# Fitting a helical minibinder to TssJ

An exposed, partly greasy protein surface poses an awkward chemical problem. A binder has to cover the hydrocarbon while finding partners for the polar groups that it pulls out of water. This site on TssJ, a type VI secretion system lipoprotein from the Bacteroidota/Chlorobiota group, mixes aliphatic and aromatic side chains with hydroxyls, amides and charges of both signs.

The target sequence: MKKNIHYILIFSFLIFFIEGCDEGISPEEEPLVAEAHGIEGTLYFTNWPPADSVIDLRLVAFLNYPPVDIISEVLQGRAKYTDKLPYGVDSINFTLILNPLPADTIRCIAVGQQFGNNIQEDWRLVGVYYTPGDSSFPGRVFIPPDSIVGGINIKVDYKKLPPQP

The starting 72-residue minibinder: SEEIRRERRKLVKKIKKDLKKRFQGEPPMSPAAQEAFNRLMDLLDDYEANPAFSTQDMFDRILEILPEYESQ

Predicted structure:
């Protein structure tokens, strides 16, 4: 069912004001927001390959490096990734909430592309986050508890793919 | 098509192995985690038995189930 009802935004705003005066009823809403941890930033894309070679596209945060593979790390709970990223855009903002993965050091943040029909085997990294000023090794990012770490910006240039781990 | 069925079976076996490692966490499995694990095993069995169940849909369903119990 569609959720394109424009009055939902205005209606939700009014309901929030009225029920917000009873903040004692739902005290954990504030802690739940404060208990989230993860990363956010912007992905920039150039030199897109043909659309039919981009079967899936995700921003991936790995707690383990080098990863066994994207799918295994995700299924075993050592990585998490975003919803499917759009094809053909110049840039997109992302937020990746890592809960329930622990607040820990992310050892590699990368953009992964499924380029073939084998969902287990046909992935490659097409962009990697590097600490500003150091592109010799994937940038490590410590995530404090209850924190969203921003400024995780990745340039994806399909003419200059990163080394594969 | 026997090769296709073998590849499906191989994929299911690999995914089950990975999920079993995920659910072997330090605390004993909660009732919610056990229910999620059972749903995942049933999902994979359904995928293996039903050629019309696409591999992408099966995987998307796994990724929907995992956060549901973990965000409880």
């Amino acid at each position: 069912m569609k959720k394109n009802i424009h009055y939902i935004l205005i209606f939700s705003f009014l309901i929030f004001f009225i029920e917000g005066c009873d903040e004692g009823i739902s005290p954990e809403e504030e802690p739940l927001v404060a208990e989230a941890h993860g990363i956010e930033g912007t992905l920039y894309f150039t030199n897109w390959p043909p659309a039919d070679s981009v079967i899936d596209l995700r921003l991936v945060a790995f707690l383990n490096y080098p990863p066994v593979d994207i799918i295994s790390e995700v299924l075993q709970g050592r990585a998490k990734y975003t919803d499917k990223l759009p094809y053909g855009v110049d840039s997109i903002n992302f937020t990746l909430i890592l809960n329930p993965l622990p607040a820990d050091t992310i050892r590699c943040i990368a953009v992964g592309q499924q380029f073939g029909n084998n969902i287990q085997e046909d992935w490659r990294l097409v962009g990697v986050y590097y600490t500003p000023g150091d592109s010799s090794f994937p940038g490590r990012v410590f995530i404090p508890p209850d924190s969203i770490v921003g400024g995780i910006n990745i340039k994806v240039d399909y003419k200059k793919l990163p080394p594969q781990p | 098509s026997e090769e296709i069925r073998r590849e499906r079976r191989k994929l299911v076996k690999k995914i089950k192995k990975d999920l079993k490692k995920r659910f072997q966490g330090e605390p004993p499995m909660s009732p919610a985690a056990q229910e999620a694990f059972n749903r995942l095993m049933d999902l994979l069995d359904d995928y293996e038995a039903n050629p019309a169940f696409s591999t992408q849909d099966m995987f998307d369903r796994i990724l929907e189930i995992l956060p549901e119990y973990e965000s409880q």

Every structure and binding effect here is a model's prediction, and none was measured.

At the start, the binder's first helix lay against target Ser72, Leu75 and Gln76, while its third helix reached target Ile71, Leu75, Tyr81, Pro100 and Ile119. A script chose the substitutions, and each mutant was compared with the parent sequence, meaning the best design up to that point.

## 1. R22L/D60G

The first mutant, R22L/D60G, was predicted to impair binding severely. Binder Arg22 had donated a hydrogen bond to the backbone of target Val74 and rested against Leu75 and Gln76. Leucine cannot make that bond and only grazed the area. The binder moved, losing its hydrogen bonds to target Ser72. Binder Asp60 had no regular partner, although glycine there may have destabilized the helix.

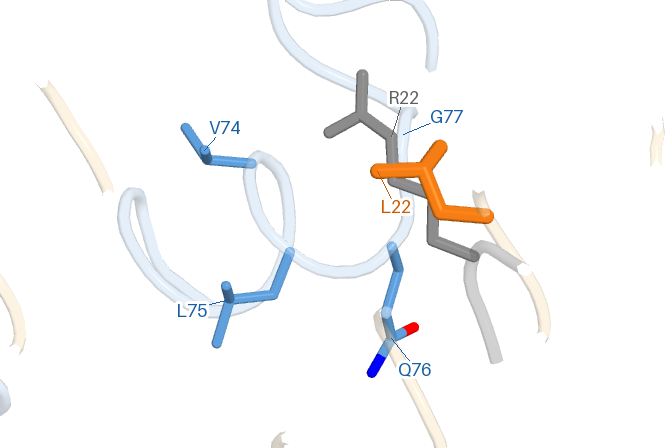
R22L beside target Val74, Leu75, Gln76 and Gly77, with the old side chain gray, the new one orange and target residues blue. In every panel, a dashed line is a polar contact in that particular model; the discussion ignores those that don't recur across predictions.

## 2. D18E/R22E

After D18E/R22E, the modelled interface was far less stable, and the binder could not be placed reliably. Binder Asp18 had hydrogen-bonded to target Ser72 and Gln76. Glutamate keeps the charge but may overshoot those partners, and at position 22 it cannot donate to a backbone carbonyl.

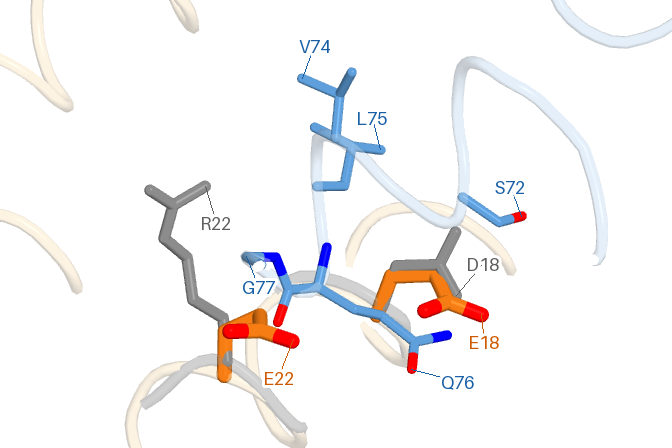
D18E/R22E laid onto the parent's pose, near target Ser72, Val74, Leu75 and Gln76.

## 3. D18V/R22F

D18V/R22F was predicted to be strongly affinity-lowering, with no dependable docking arrangement. Hydrophobic side chains might seem suitable beside target Leu75, but neither can satisfy the surrounding polar groups as the binder's aspartate and arginine had.

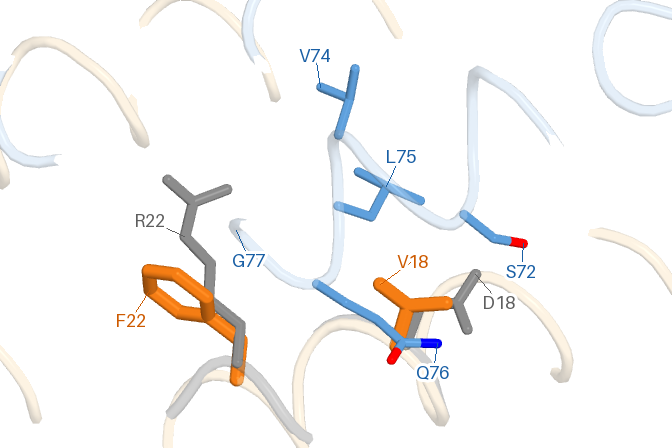
D18V/R22F superimposed on the parent's pose, near target Ser72, Val74, Leu75 and Gln76.

## 4. D18Y/E70I

In the model, D18Y/E70I appeared to weaken binding greatly and left the binder's placement uncertain. Tyrosine can hydrogen-bond, but its ring may be too large for the spot beside target Ser72 and Gln76. Binder Glu70, which had touched target Pro100, changed too, so the blame could not be divided.

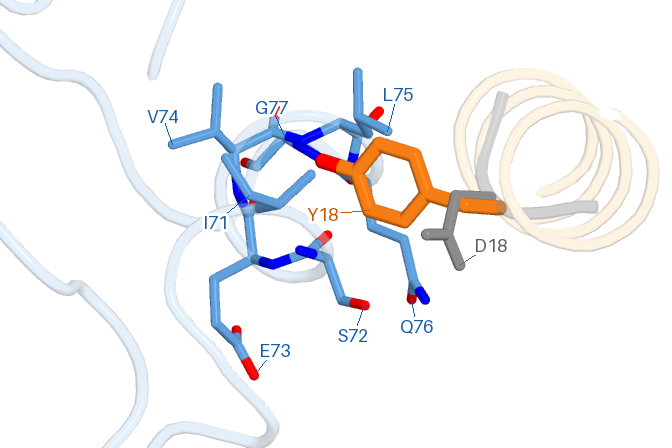
D18Y laid onto the parent's pose, beside target residues Ile71 through Gly77.

## 5. D18V/Q56L

The predicted interface after D18V/Q56L was much less stable, again without a trustworthy arrangement. Binder Gln56 had only skimmed target Asp56, Gln114 and Ile119, so removing the hydrogen-bonding carboxylate of binder Asp18 seemed the likelier cause.

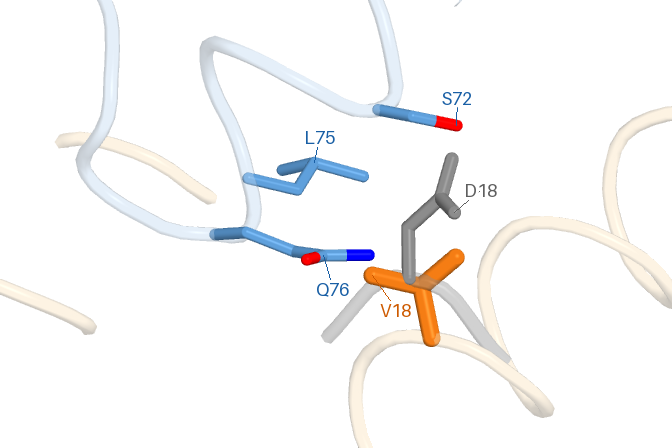
D18V beside target Ser72, Leu75 and Gln76.

## 6. K14L/L63I

K14L/L63I came out as sharply affinity-lowering in the prediction. Binder Lys14 had hydrogen-bonded to target Ser72, whereas leucine found no lasting partner. At binder position 63, isoleucine, which branches closer to the backbone, only brushed the target Tyr81 that leucine had leaned on. New polar links to target Asp56 and Arg58 apparently did not compensate.

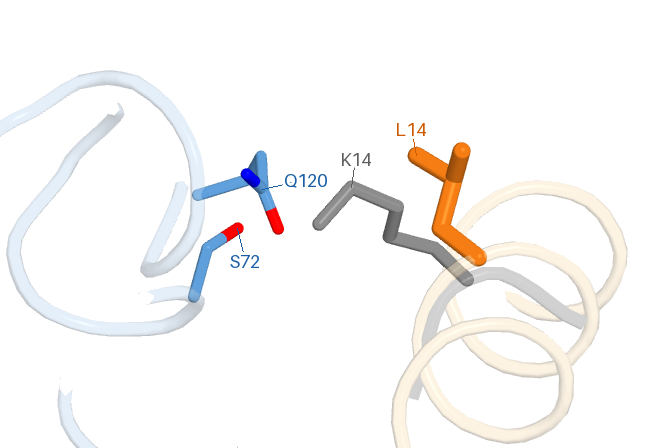
K14L near target Ser72 and Gln120.

## 7. I15M/R22M

Modelling I15M/R22M suggested a large loss of binding. Binder Met15 kept isoleucine's contact with target Leu75, but Met22 gave up the bond to the target Val74 backbone, and binder Asp18 slipped off target Ser72. A long side chain without a polar tip seemed a poor stand-in for arginine.

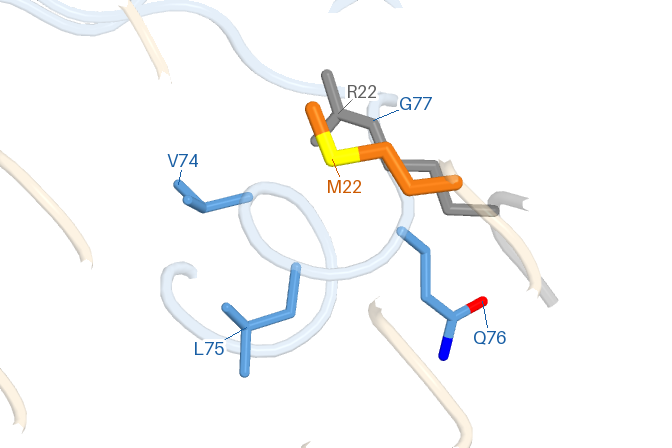
R22M beside target Val74, Leu75, Gln76 and Gly77.

## 8. L11Q/Q56V

The interface after L11Q/Q56V was plausibly less stable, according to the model. Binder Leu11 had sat against target Gln120, while glutamine made only glancing contact with that loop. Binder Val56 settled against target Asp56, offering its charge nothing, and binder Leu19 and Lys21 lost touch with target Leu75 and Gln76.

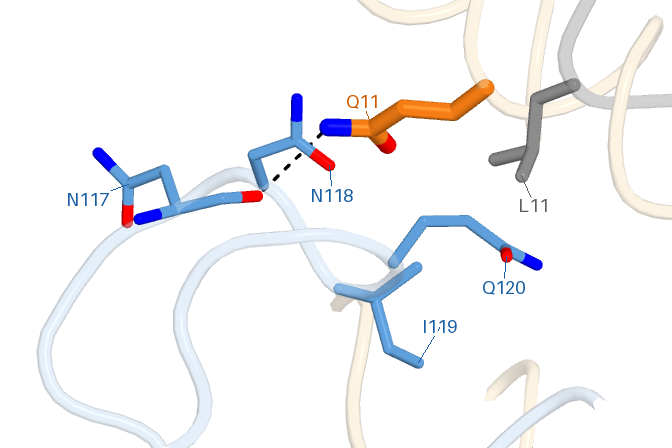
L11Q beside target Asn117, Asn118, Ile119 and Gln120.

## 9. L40A/E70D

L40A/E70D was predicted to be strongly affinity-enhancing and became the parent sequence. Where binder Glu70 had touched target Pro100, the shorter Asp70 formed a salt bridge with target Lys80. The binder repositioned, bringing its Leu11 onto target Ile119 and its Arg22 onto target Gly77, though also near the like charge of Lys80.

The salt bridge was an attractive explanation. Still, L40A, in the second helix and without regular target contact, could have helped by changing how the helices fit together. Both substitutions were carried forward.

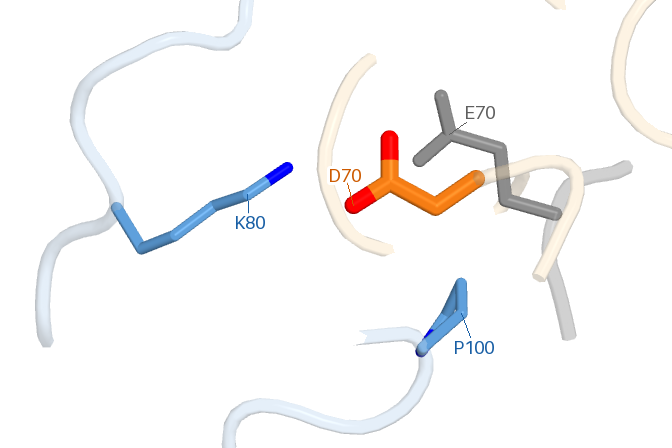
E70D with target Lys80 and Pro100.

## 10. R22Q/F59M

In the model, R22Q/F59M left binding essentially unaffected, and the parent sequence stayed. Binder Gln22 hydrogen-bonded to the backbone of target Leu75 instead of Val74 and removed the positive charge near Lys80. Binder Met59 still covered target Ile71 and Ile119, trading Trp123 for Leu75. Each replacement seemed to preserve the essential chemistry.

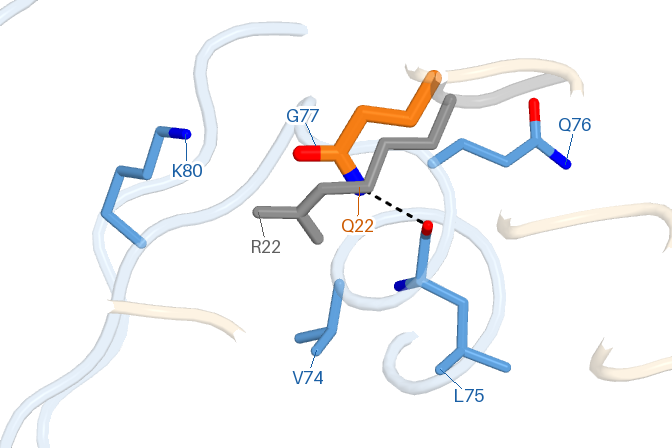
R22Q near target Val74, Leu75, Gln76, Gly77 and Lys80.

## 11. Q56E/F59M

Q56E/F59M gave a less stable predicted interface. Binder Gln56, which in this parent hydrogen-bonded to target Gln114, became a glutamate paired with target Lys84, and the binder shifted. Met59 touched the same residues as in the previous mutant, casting suspicion on Q56E without isolating it. A new salt bridge was evidently no guarantee of a gain.

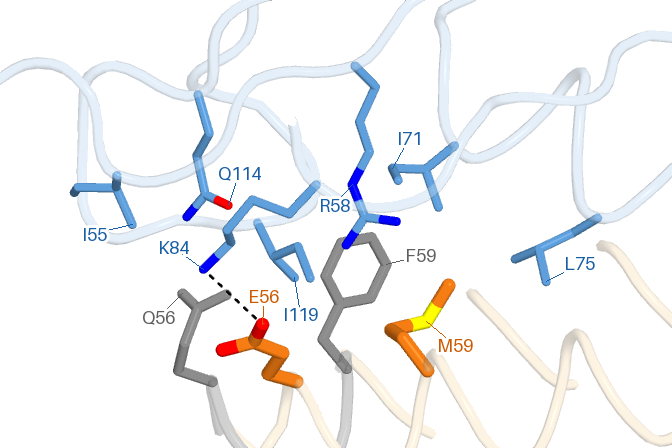
Q56E/F59M among target Arg58, Ile71, Leu75, Lys84, Gln114 and Ile119.

## 12. L63E/L66M

The prediction marked L63E/L66M as heavily affinity-lowering and offered no credible placement. Binder Leu63 had nestled against target Arg58 and Tyr81, and binder Leu66 against target Leu75. Despite the nearby arginine, putting a carboxylate into this packed spot probably cost too much in lost hydration. The contribution of Met66 was unclear.

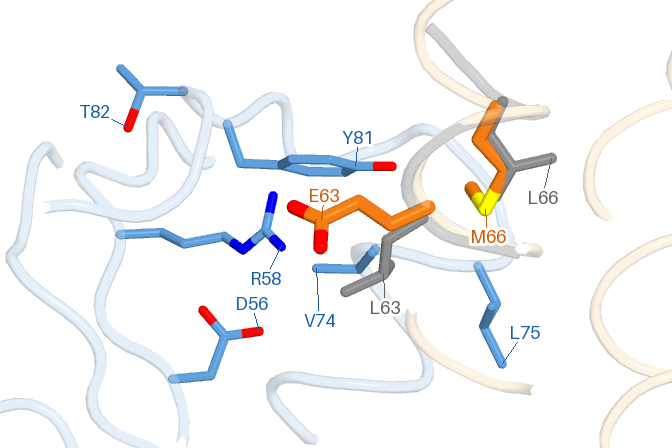
L63E/L66M laid onto the parent's pose, near target Arg58, Val74, Leu75 and Tyr81.

## 13. L11H/Q56N

When modelled, L11H/Q56N appeared to impair binding. Binder Asn56 retained the hydrogen bond to target Gln114, but His11 kept only target Gln120 and let go of Ile119. The binder also moved, taking its Phe59 off target Trp123. As with glutamine earlier, a more polar residue at position 11 may have suited this loop less well than leucine.

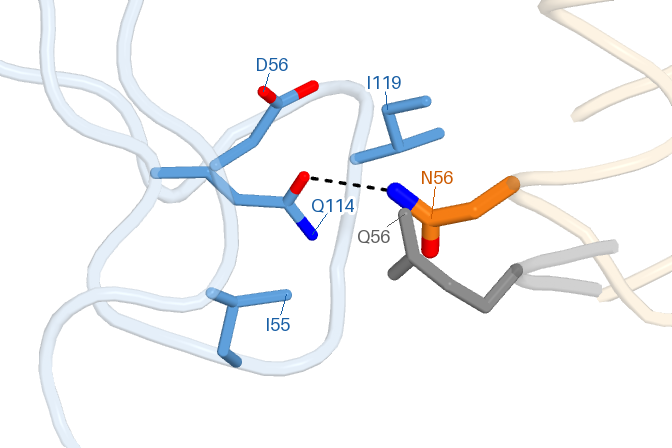
Q56N with target Ile55, Asp56, Gln114 and Ile119.

## 14. D18N/M58R

With D18N/M58R, the computed interface was far less stable. Binder Asn18 still hydrogen-bonded to target Gln76 and also reached Ser72, while binder position 58 went from grazing target Ile119 to having no regular partner. The binder shifted, and its Lys14 left target Ser72 for Glu121. These contacts did not readily explain so large a drop.

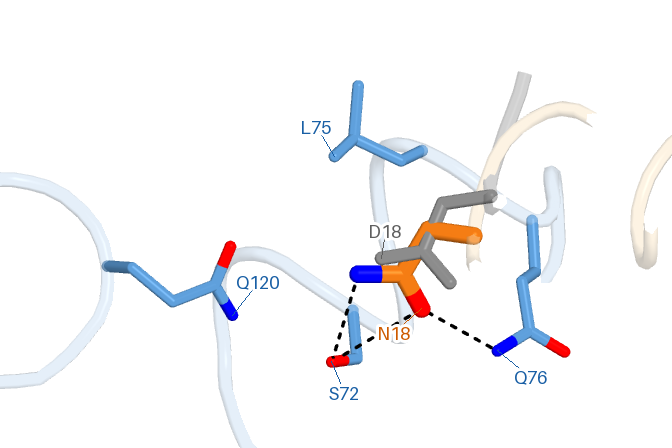
D18N near target Ser72, Leu75, Gln76 and Gln120.

## 15. E35Q/P67G

E35Q/P67G was predicted to be affinity-enhancing, and both substitutions entered the parent sequence. Binder Pro67 had rested on target Tyr81, whereas Gly67 hydrogen-bonded to it through the backbone. Removing the proline ring may have allowed a closer approach, and binder Asp70 now also lay snugly against target Lys80.

The gain came even though binder Arg22 lost its bond to target Val74. Binder position 35 stayed out of regular contact, but an indirect effect could not be excluded.

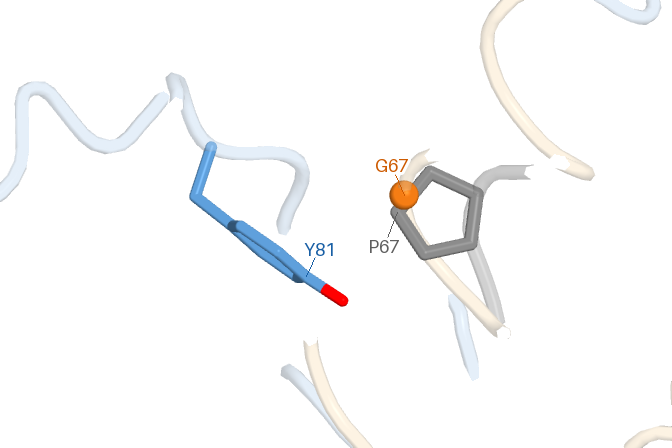
P67G beside target Tyr81.

## 16. E48L/G67T

Modelling E48L/G67T indicated little change in binding, so the parent sequence was retained. Binder Thr67 also hydrogen-bonded to target Tyr81, and position 48 remained uninvolved. Binder Arg22 gained bonds to the target backbone, while packing against target Trp123, Arg58 and Lys80 was lost, perhaps an even trade.

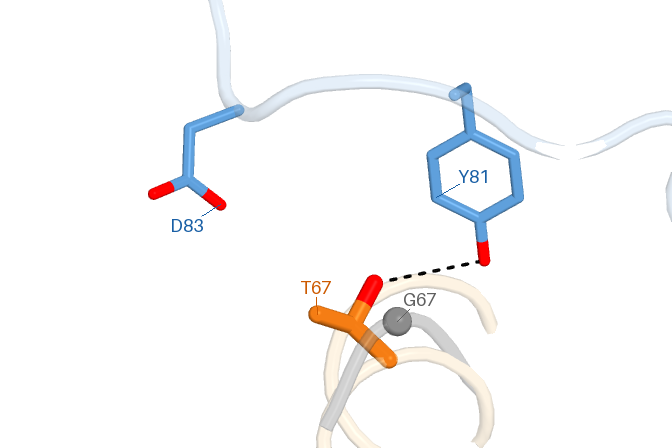
G67T near target Tyr81 and Asp83.

## 17. F59V/L66E

The modelled interface after F59V/L66E was much less stable. Binder Phe59 had spanned target Ile71, Ile119 and Trp123, but the small valine reached only Ile119. Binder Glu66 stayed against target Leu75, placing a charge beside hydrocarbon, and the bond from binder Gly67 to target Tyr81 disappeared. Either substitution could have been costly.

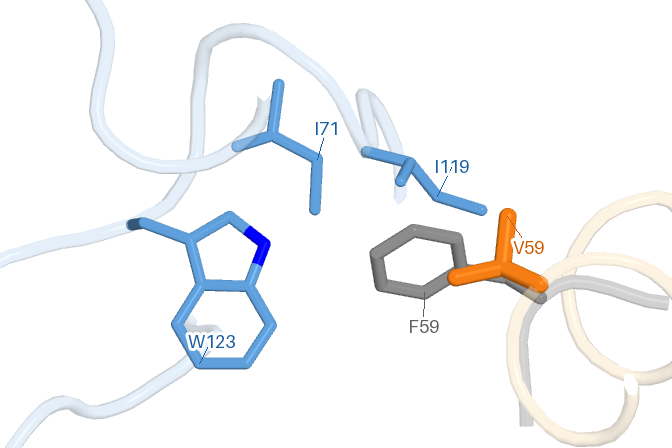
F59V with target Ile71, Ile119 and Trp123.

## 18. I15L/R22K

I15L/R22K was affinity-lowering in the prediction, conservative as it looked. Binder Leu15 still touched target Leu75, and Lys22 kept arginine's neighbours, including the like-charged target Lys80. However, binder Asp18 lost its hydrogen bond to target Ser72, and binder Lys14 lost its bond to target Gln120. Small changes in shape may have nudged the first helix.

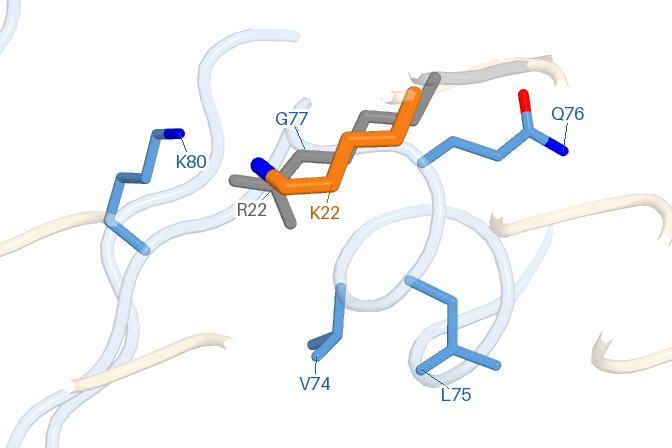
R22K near target Val74, Leu75, Gln76, Gly77 and Lys80.

## What this target wants from a binder

The best design was mutant 15, carrying E35Q/L40A/P67G/E70D. It had a confidently modelled interface and was predicted to bind far better than the starting design.

Its sequence: SEEIRRERRKLVKKIKKDLKKRFQGEPPMSPAAQQAFNRAMDLLDDYEANPAFSTQDMFDRILEILGEYDSQ

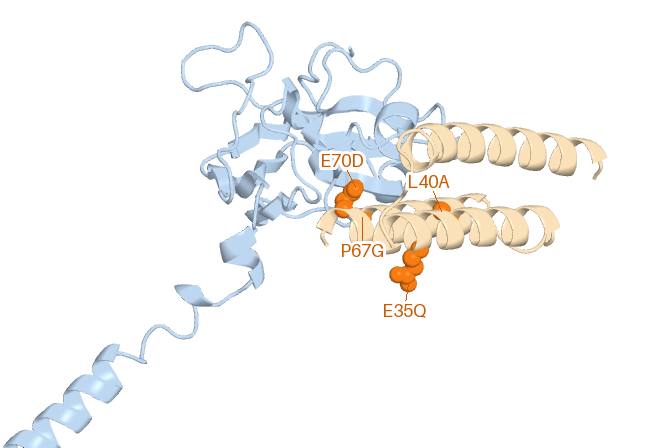
The whole final complex, with the target pale blue, the binder pale orange and side chains that differ from the start as orange spheres.

Because substitutions came in pairs, each preference is an inference. On the binder's first helix, the predictions favored Leu11 against target Ile119 and Gln120, Ile15 against target Leu75, and Lys14 and Asp18 hydrogen-bonding around target Ser72. Every mutant that replaced Asp18 fared far worse. Binder position 22 accepted arginine or glutamine, while the lysine mutant fell short.

On the binder's third helix, they favored a neutral Gln56 facing target Gln114, a large hydrophobic residue at 59 over target Ile71 and Ile119, and leucines at 63 and 66. Glycine or threonine at 67 could hydrogen-bond to target Tyr81, and Asp70 paired with target Lys80.

The predictions argued against hydrophobic replacements at binder positions 14, 18 and 22, polar ones at 11, a small side chain at 59, and carboxylates at 63 or 66.